The target was 5-hydroxyisourate hydrolase, with the sequence: MISTHILDTNLGKPAAQVEVKLFHAATHELIATAITNQDGRVSDFGIKNLGKGAYQLEFEVAPYFSSQQIKTFFPRVCIQFFIEDTNQHYHIPLLISPFAYSTYRGS

The starting binder was a 117-residue nanobody (VHH): EVQLVESGGGLVQPGGSLTLSCAASGFSISTYMMAWYRQAPGKKRELVAYILKSGDTLYMKSVKGRFTISRDNAKNSVYLQMNSLRAEDTAVYYCAAVELKTFRFYWGQGTLVTVSS

In silico complex, binder last:
Amino acid sequence: MISTHILDTNLGKPAAQVEVKLFHAATHELIATAITNQDGRVSDFGIKNLGKGAYQLEFEVAPYFSSQQIKTFFPRVCIQFFIEDTNQHYHIPLLISPFAYSTYRGS
Amino acid sequence: EVQLVESGGGLVQPGGSLTLSCAASGFSISTYMMAWYRQAPGKKRELVAYILKSGDTLYMKSVKGRFTISRDNAKNSVYLQMNSLRAEDTAVYYCAAVELKTFRFYWGQGTLVTVSS
Repeated sequence: MISTHILDTNLGKPAAQVEVKLFHAATHELIATAITNQDGRVSDFGIKNLGKGAYQLEFEVAPYFSSQQIKTFFPRVCIQFFIEDTNQHYHIPLLISPFAYSTYRGS
Repeated sequence: EVQLVESGGGLVQPGGSLTLSCAASGFSISTYMMAWYRQAPGKKRELVAYILKSGDTLYMKSVKGRFTISRDNAKNSVYLQMNSLRAEDTAVYYCAAVELKTFRFYWGQGTLVTVSS
């Protein structure tokens, strides 16, 4: 189970309506696409079975900032992570501003 | 009840320094992202800096190298050391605590910093 949560640290509020894509990291095969809700969340990508391996989330942050007429350094943010235990929940939050971001393994 | 109380604001000359403090009560800051925001008259509130529970920090470009955010989990407090102050740093400074599971914000009441000759 993979989830994400995007905080717009520039404004101090959730980043809604951000497109997020999930890929297999090695092949770059698209697994799923979702859009963050009003709370800045994707609770799951509608995927029931993911094996061990490397995956990538791609966050389309440039359209999000450009809709506010804000320039950003990032066309998108790409975060790769491993799934080692297929029975765990993997929460990958993004703290985003126009010129910096942070991520960490959430709970 | 969750409370954040800022202190340390005041009038200071350009080039001067101030230390802002934020005392938290009703919760432990140890699991929170802590941040300072500021709002100048007629402008939107903007991020100044944040510090994660890991200690990792992020600063706005305009304050990097001049301001330092720190946290003291034992004292349940967060600080902003502001050096080389400029007129454009004049604003009300707000402490914020962000619950990382929910991105819920708790805000202080603010402390005014005025940088003027």

Residues are numbered sequentially along each chain, not by an antibody scheme. All structures and outcomes were computed, and none was confirmed by experiment.

The site comprised target strand residues, including H5, I6, L7, G12, R41, L95, A100 and S102, and loop residues such as T9 and Y104. In the starting model, the binder's CDR3 loop met it through L100, K101, F103 and F105, and CDR2 through Y50 and L58. Binder framework residue Y37 formed a hydrogen bond to the backbone of target T9. The starting design served as the first running best.

## Trial 1: V98L and F103V

Both mutations lay in CDR3, where V98 only grazed target L7 and F103 rested against target H5, I6, L7 and L95. Together they were predicted to weaken binding greatly. The variant could not be placed reliably on the target, so its contacts were unknown. Loss of the phenyl ring was a plausible cause, although this trial did not separate the two mutations.

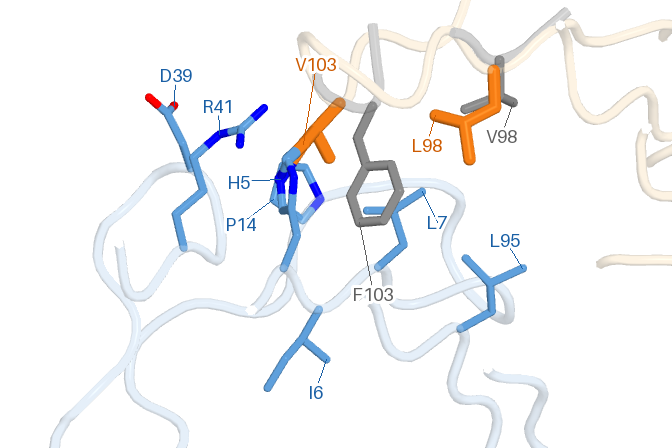
F103V and V98L with target H5, I6, L7 and L95, showing old side chains in gray, new ones in orange and target residues in blue. The close-ups each come from a single predicted structure, whose polar contacts are dashed; only those that persist from model to model count as bonds in the text.

## Trial 2: F103I

F103I alone replaced the ring lying against target H5, I6, L7 and L95 with a branched aliphatic side chain. The prediction suggested a far less potent binder than the running best. No dependable binding geometry emerged. Because isoleucine is also strongly nonpolar, hydrophobicity alone appeared insufficient here.

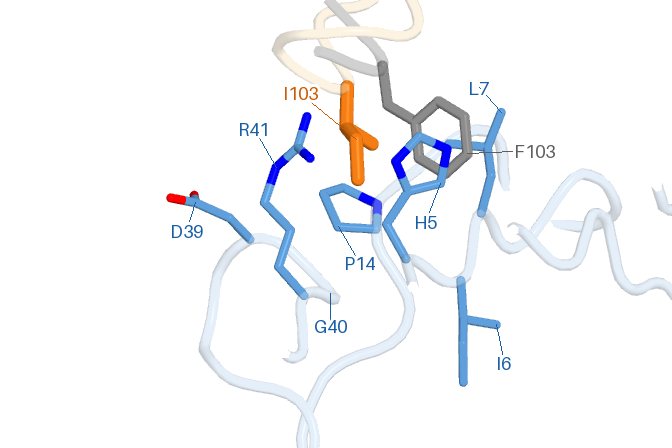
F103I with target H5, I6, L7 and R41.

## Trial 3: F103L

F103L offered leucine to the same target patch of H5, I6, L7 and L95. The computed effect was unfavorable for binding, though less severe than that of isoleucine. The placement of the binder was again uncertain. Leucine branches at the gamma carbon, as phenylalanine does, and may have mimicked its shape better while still lacking its broad, flat face.

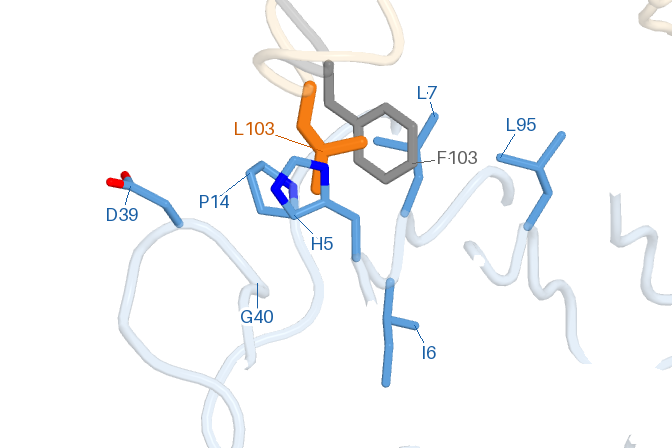
F103L with target H5, I6, L7 and L95.

## Trial 4: L58Q and F103I

L58Q put a polar amide in CDR2, where leucine had touched target A100, and F103I removed the ring beside target H5, I6, L7 and L95. These mutations were predicted to weaken binding sharply. The model gave no trustworthy contacts. Since F103I had caused a large loss by itself, the result said little about glutamine at position 58.

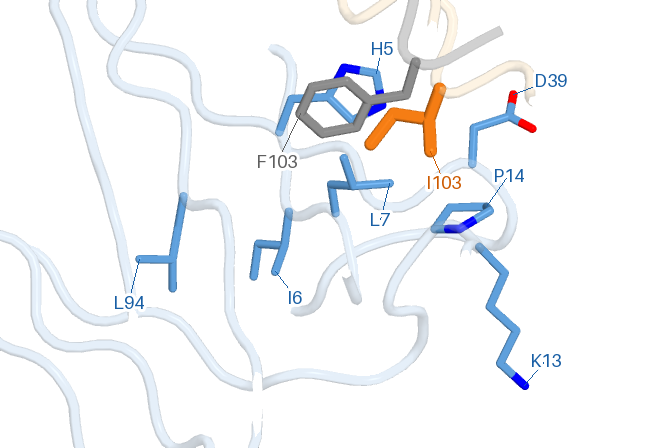
F103I with target H5, I6, L7 and L94.

## Trial 5: L100F and K101W

Adjacent CDR3 residues became aromatic. L100 had leaned on target Y104, and K101 had made a backbone hydrogen bond to target R41. In the model, the pair rendered the binder much less potent than the running best, with no well-defined bound arrangement. Two bulky rings may have crowded the interface or reshaped the loop, but neither was tested alone.

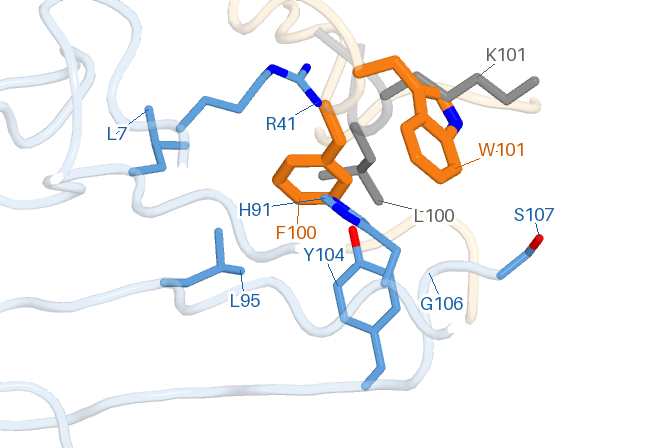
L100F and K101W with target R41, L95, Y104 and S107.

## Trial 6: Y50T and F103Y

Y50T shortened a CDR2 residue that had contacted target T9, L95 and S102 and hydrogen-bonded to S102. F103Y added a hydroxyl to the ring facing target H5, I6, L7 and L95. The predicted effect was strongly unfavorable, and the complex was too uncertain to interpret. Threonine probably could not span the surface that Y50 had covered, and burying a new hydroxyl at position 103 could also have been costly. Either mutation might have accounted for the loss.

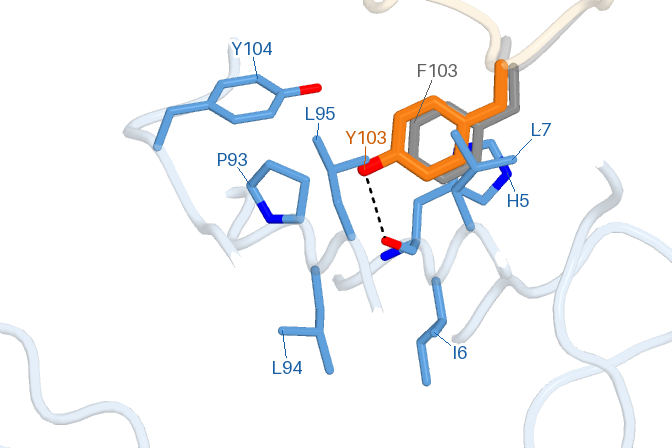
F103Y with target H5, I6, L7 and L95.

## Trial 7: F103V

F103V was made alone, placing a small side chain where the ring had met target H5, I6, L7 and L95. It was predicted to weaken binding substantially, and no reliable orientation was found. The mutation was thus sufficient for a large loss without V98L. Valine and isoleucine both branch next to the backbone, a shape that seemed poorly suited to reaching this patch.

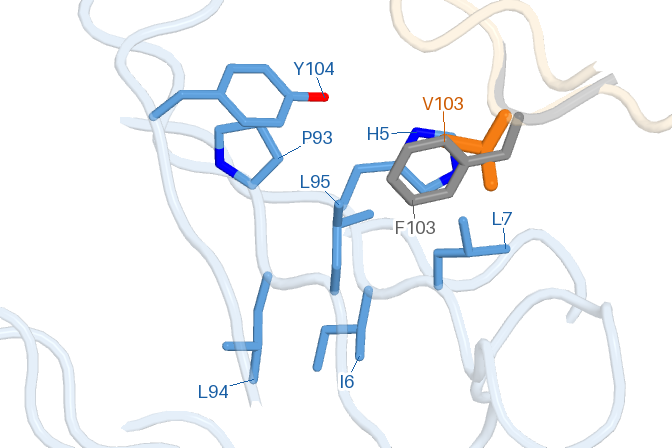
F103V with target H5, I6, L7 and L95.

## Trial 8: F105Y

F105Y added a hydroxyl to the CDR3 ring that lay against target L7 and G12. The model indicated a more potent binder than the running best, and the mutation was carried forward. Y105 kept the same partners and showed no new hydrogen bond to the target, so the contacts did not explain the gain. One possibility was that a polar tip suited a partly exposed position while the ring preserved the packing.

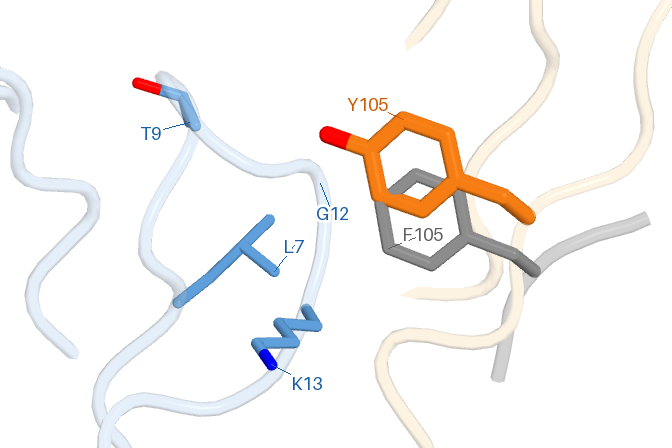
F105Y with target L7, T9, G12 and K13.

## Trial 9: L100M and Y105F

L100M placed a flexible methionine where leucine had touched target Y104, and Y105F restored phenylalanine beside target L7 and G12. The computed effect was roughly neutral, and the running best was retained. M100 reached target L95 as well as Y104, while F105 kept the ring's contacts. The added reach of methionine may have offset the loss of the tyrosine favored in trial 8.

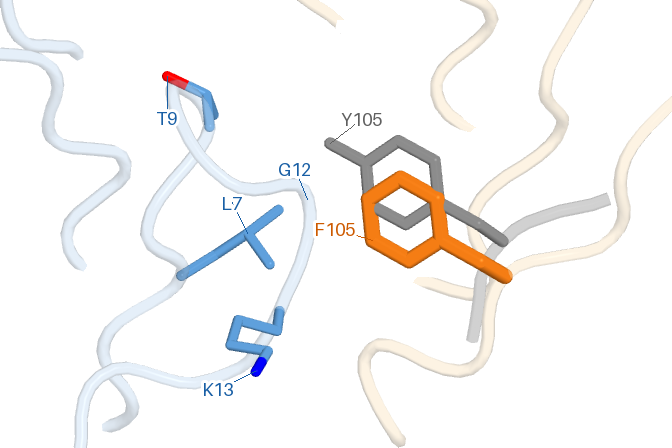
Y105F with target L7, T9, G12 and K13.

## Trial 10: K101F and Y105H

K101F replaced the lysine that had made a backbone hydrogen bond to target R41, and Y105H put a smaller, more polar ring where tyrosine had met target L7 and G12. The pair was predicted to weaken binding markedly. No credible bound structure was obtained. An aromatic residue at position 101 had also accompanied the loss in trial 5, but poorer packing by histidine was equally plausible.

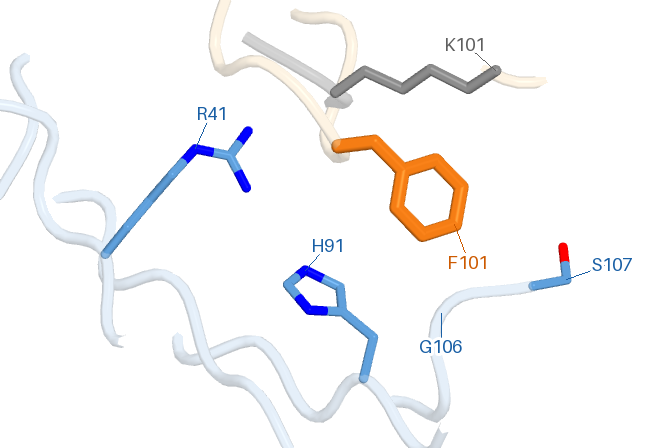
K101F with target R41, H91, G106 and S107.

## Trial 11: K53P and D56R

These mutations changed two CDR2 residues that had no persistent contact with the target. The resulting binder was expected to be more potent than the running best, and both were carried forward. Neither P53 nor R56 engaged the target consistently, leaving the gain unexplained by contacts. Proline may have stiffened the loop, or the altered charges may have suited the nearby surface.

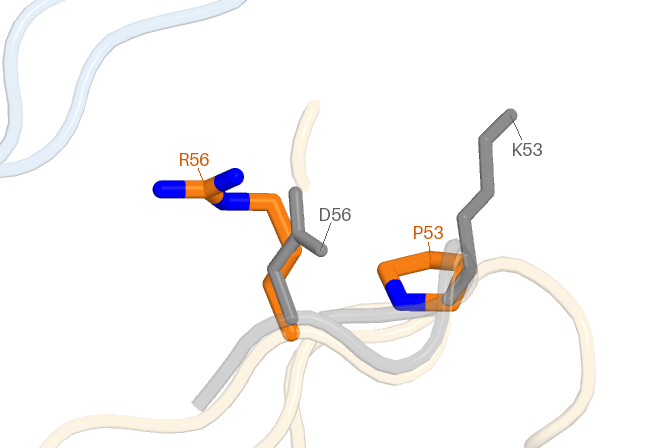
D56R and K53P, with no target residue near enough to be drawn.

## Trial 12: L58I and F103H

L58I shifted the branch point of the side chain touching target A100, and F103H placed an imidazole where the phenyl ring had met target H5, I6, L7 and L95. The modelled effect was highly unfavorable for binding.

I58 still touched target A100. H103 hydrogen-bonded to target H5 and lay against H5, L7 and L95, but no longer I6. Elsewhere, binder L47 met target T9 and binder L100 gained a backbone hydrogen bond to target Y104, while the bond from binder K101 to target R41 was lost. The new polar contacts may not have repaid the cost of burying histidine in a largely nonpolar patch, although I58 could also have contributed.

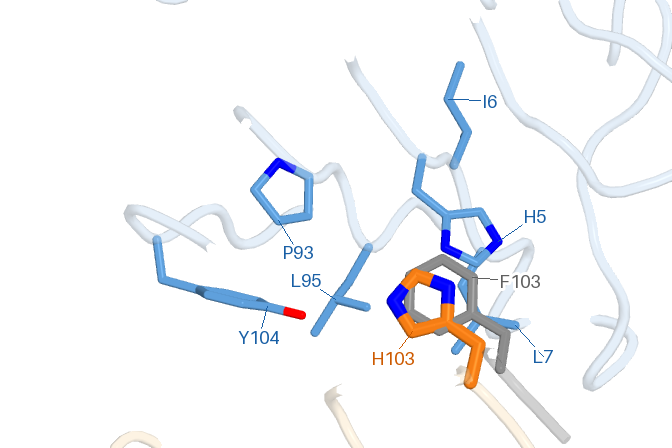
F103H with target H5, I6, L7 and L95.

## Trial 13: L58Y and T102R

Both mutations enlarged side chains. L58 in CDR2 had rested on target A100, and T102 in CDR3 had only brushed target H5 and R41. Together they were predicted to weaken binding greatly. Y58 and R102 kept those same contacts and binder L47 gained one with target T9, so the contacts offered no clear cause. Tyrosine may have been too bulky, or arginine may have been repelled by target R41.

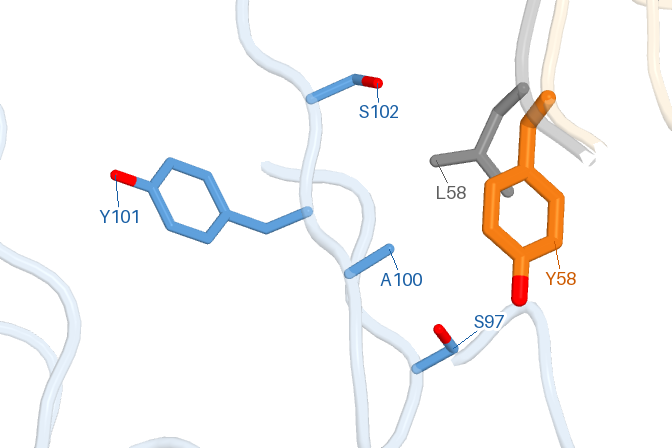
L58Y with target S97, A100, Y101 and S102.

## Trial 14: T31N and Y105F

T31N altered a CDR1 residue with no lasting target contact, and Y105F removed the hydroxyl from the ring on target L7 and G12. The prediction pointed to a less potent binder than the running best. N31 remained unengaged, F105 kept the same partners, and binder L100 regained its packing against target Y104. The loss agreed with the preference for tyrosine in trial 8, though an effect of T31N could not be excluded.

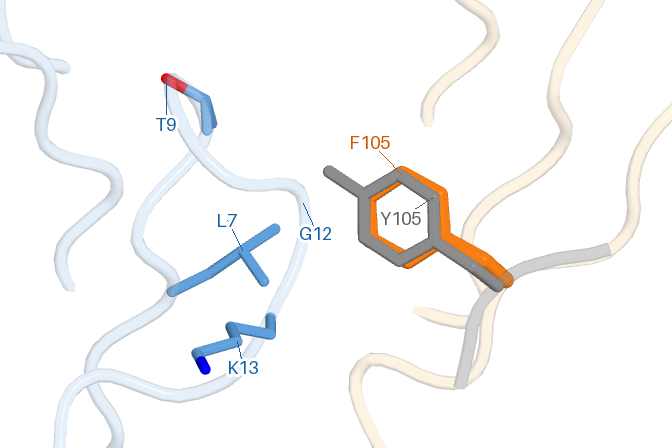
Y105F with target L7, T9, G12 and K13.

## Trial 15: K101Y

K101Y alone changed the CDR3 residue that made a backbone hydrogen bond to target R41. Its computed effect was unfavorable for binding. The hydrogen bond survived and binder L100 again settled against target Y104, so no lost contact accounted for the result. Together with trials 5 and 10, it suggested that a bulky aromatic side chain did not suit binder position 101.

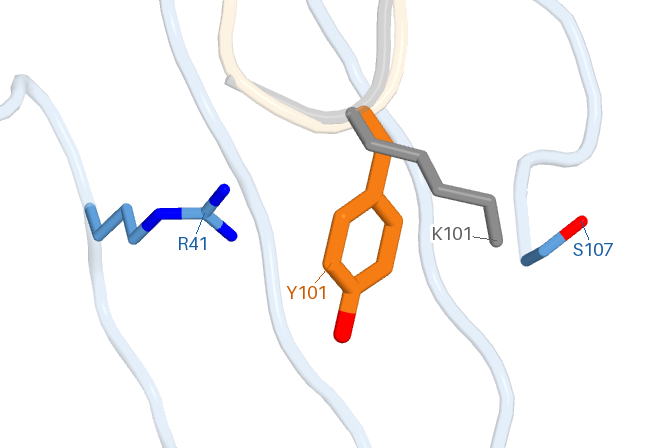
K101Y with target R41 and S107.

## Trial 16: L58V and K101D

L58V shortened the side chain on target A100, and K101D reversed the charge of the residue with the backbone hydrogen bond to target R41. The pair was predicted to strengthen binding and was carried forward.

V58 and D101 preserved both interactions. Binder R56 now hydrogen-bonded to target S102 and to the backbone of target Y101, and binder L47 touched target T9. The smaller valine may have let R56 approach the target strand, while aspartate may have turned repulsion from R41 into attraction. Neither mutation was isolated. The L47 contact had also appeared in trials 12 and 13, so it was not by itself a sign of improvement.

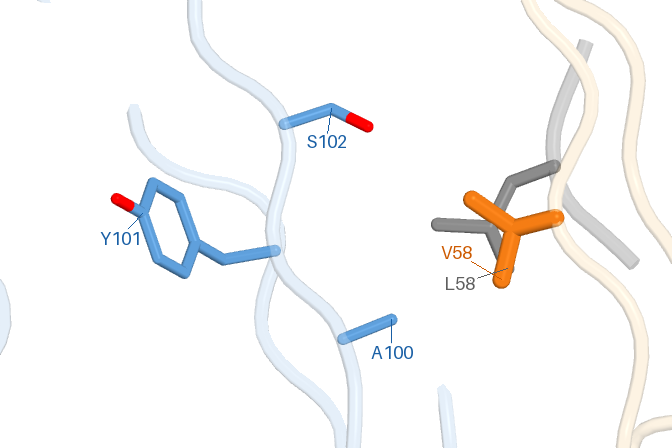
L58V with target A100, Y101 and S102.

## The best design and the target's preferences

The best design overall carried K53P, D56R, L58V, K101D and F105Y. It was predicted to bind far better than the starting design, with a confidently modelled interface.

Its sequence was: EVQLVESGGGLVQPGGSLTLSCAASGFSISTYMMAWYRQAPGKKRELVAYILPSGRTVYMKSVKGRFTISRDNAKNSVYLQMNSLRAEDTAVYYCAAVELDTFRYYWGQGTLVTVSS

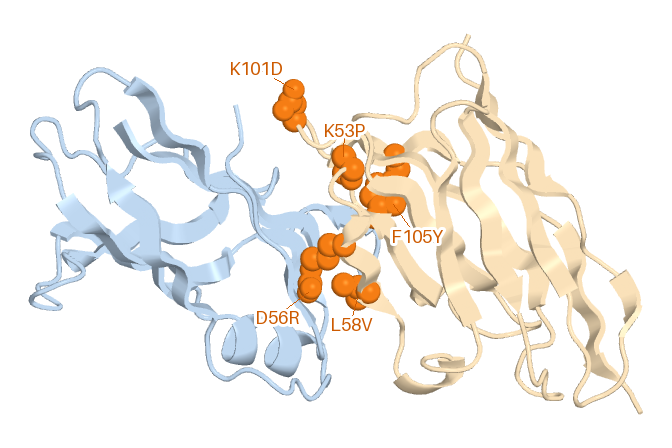
The whole final complex, with the target in pale blue, the binder in pale orange and side chains that differ from the start as orange spheres.

The predictions most clearly favored phenylalanine at binder position 103, against target H5, I6, L7 and L95. Aliphatic replacements were each unfavorable alone, and tyrosine and histidine appeared only in pairs that fared much worse. At binder position 105, tyrosine was preferred to phenylalanine over target L7 and G12. Binder L100 supplied packing and a backbone hydrogen bond to target Y104, and methionine appeared to be tolerated in its place.

In CDR2, the favored design kept Y50 against target T9 and L95 with a hydrogen bond to S102, and L52 against target L95. Framework residues Y37 and L47 held target T9. The predictions also favored two pairs of binder residues: proline at 53 with arginine at 56, whose hydrogen bonds reached target Y101 and S102, and a compact valine at 58 on target A100 with an acidic residue at 101 near target R41.

The predictions argued against replacing F103 or placing an aromatic residue at binder position 101. Less certainly, because these changes came only in pairs, they also disfavored shortening Y50, large rings at binder positions 58 and 100, arginine at 102 and histidine at 105.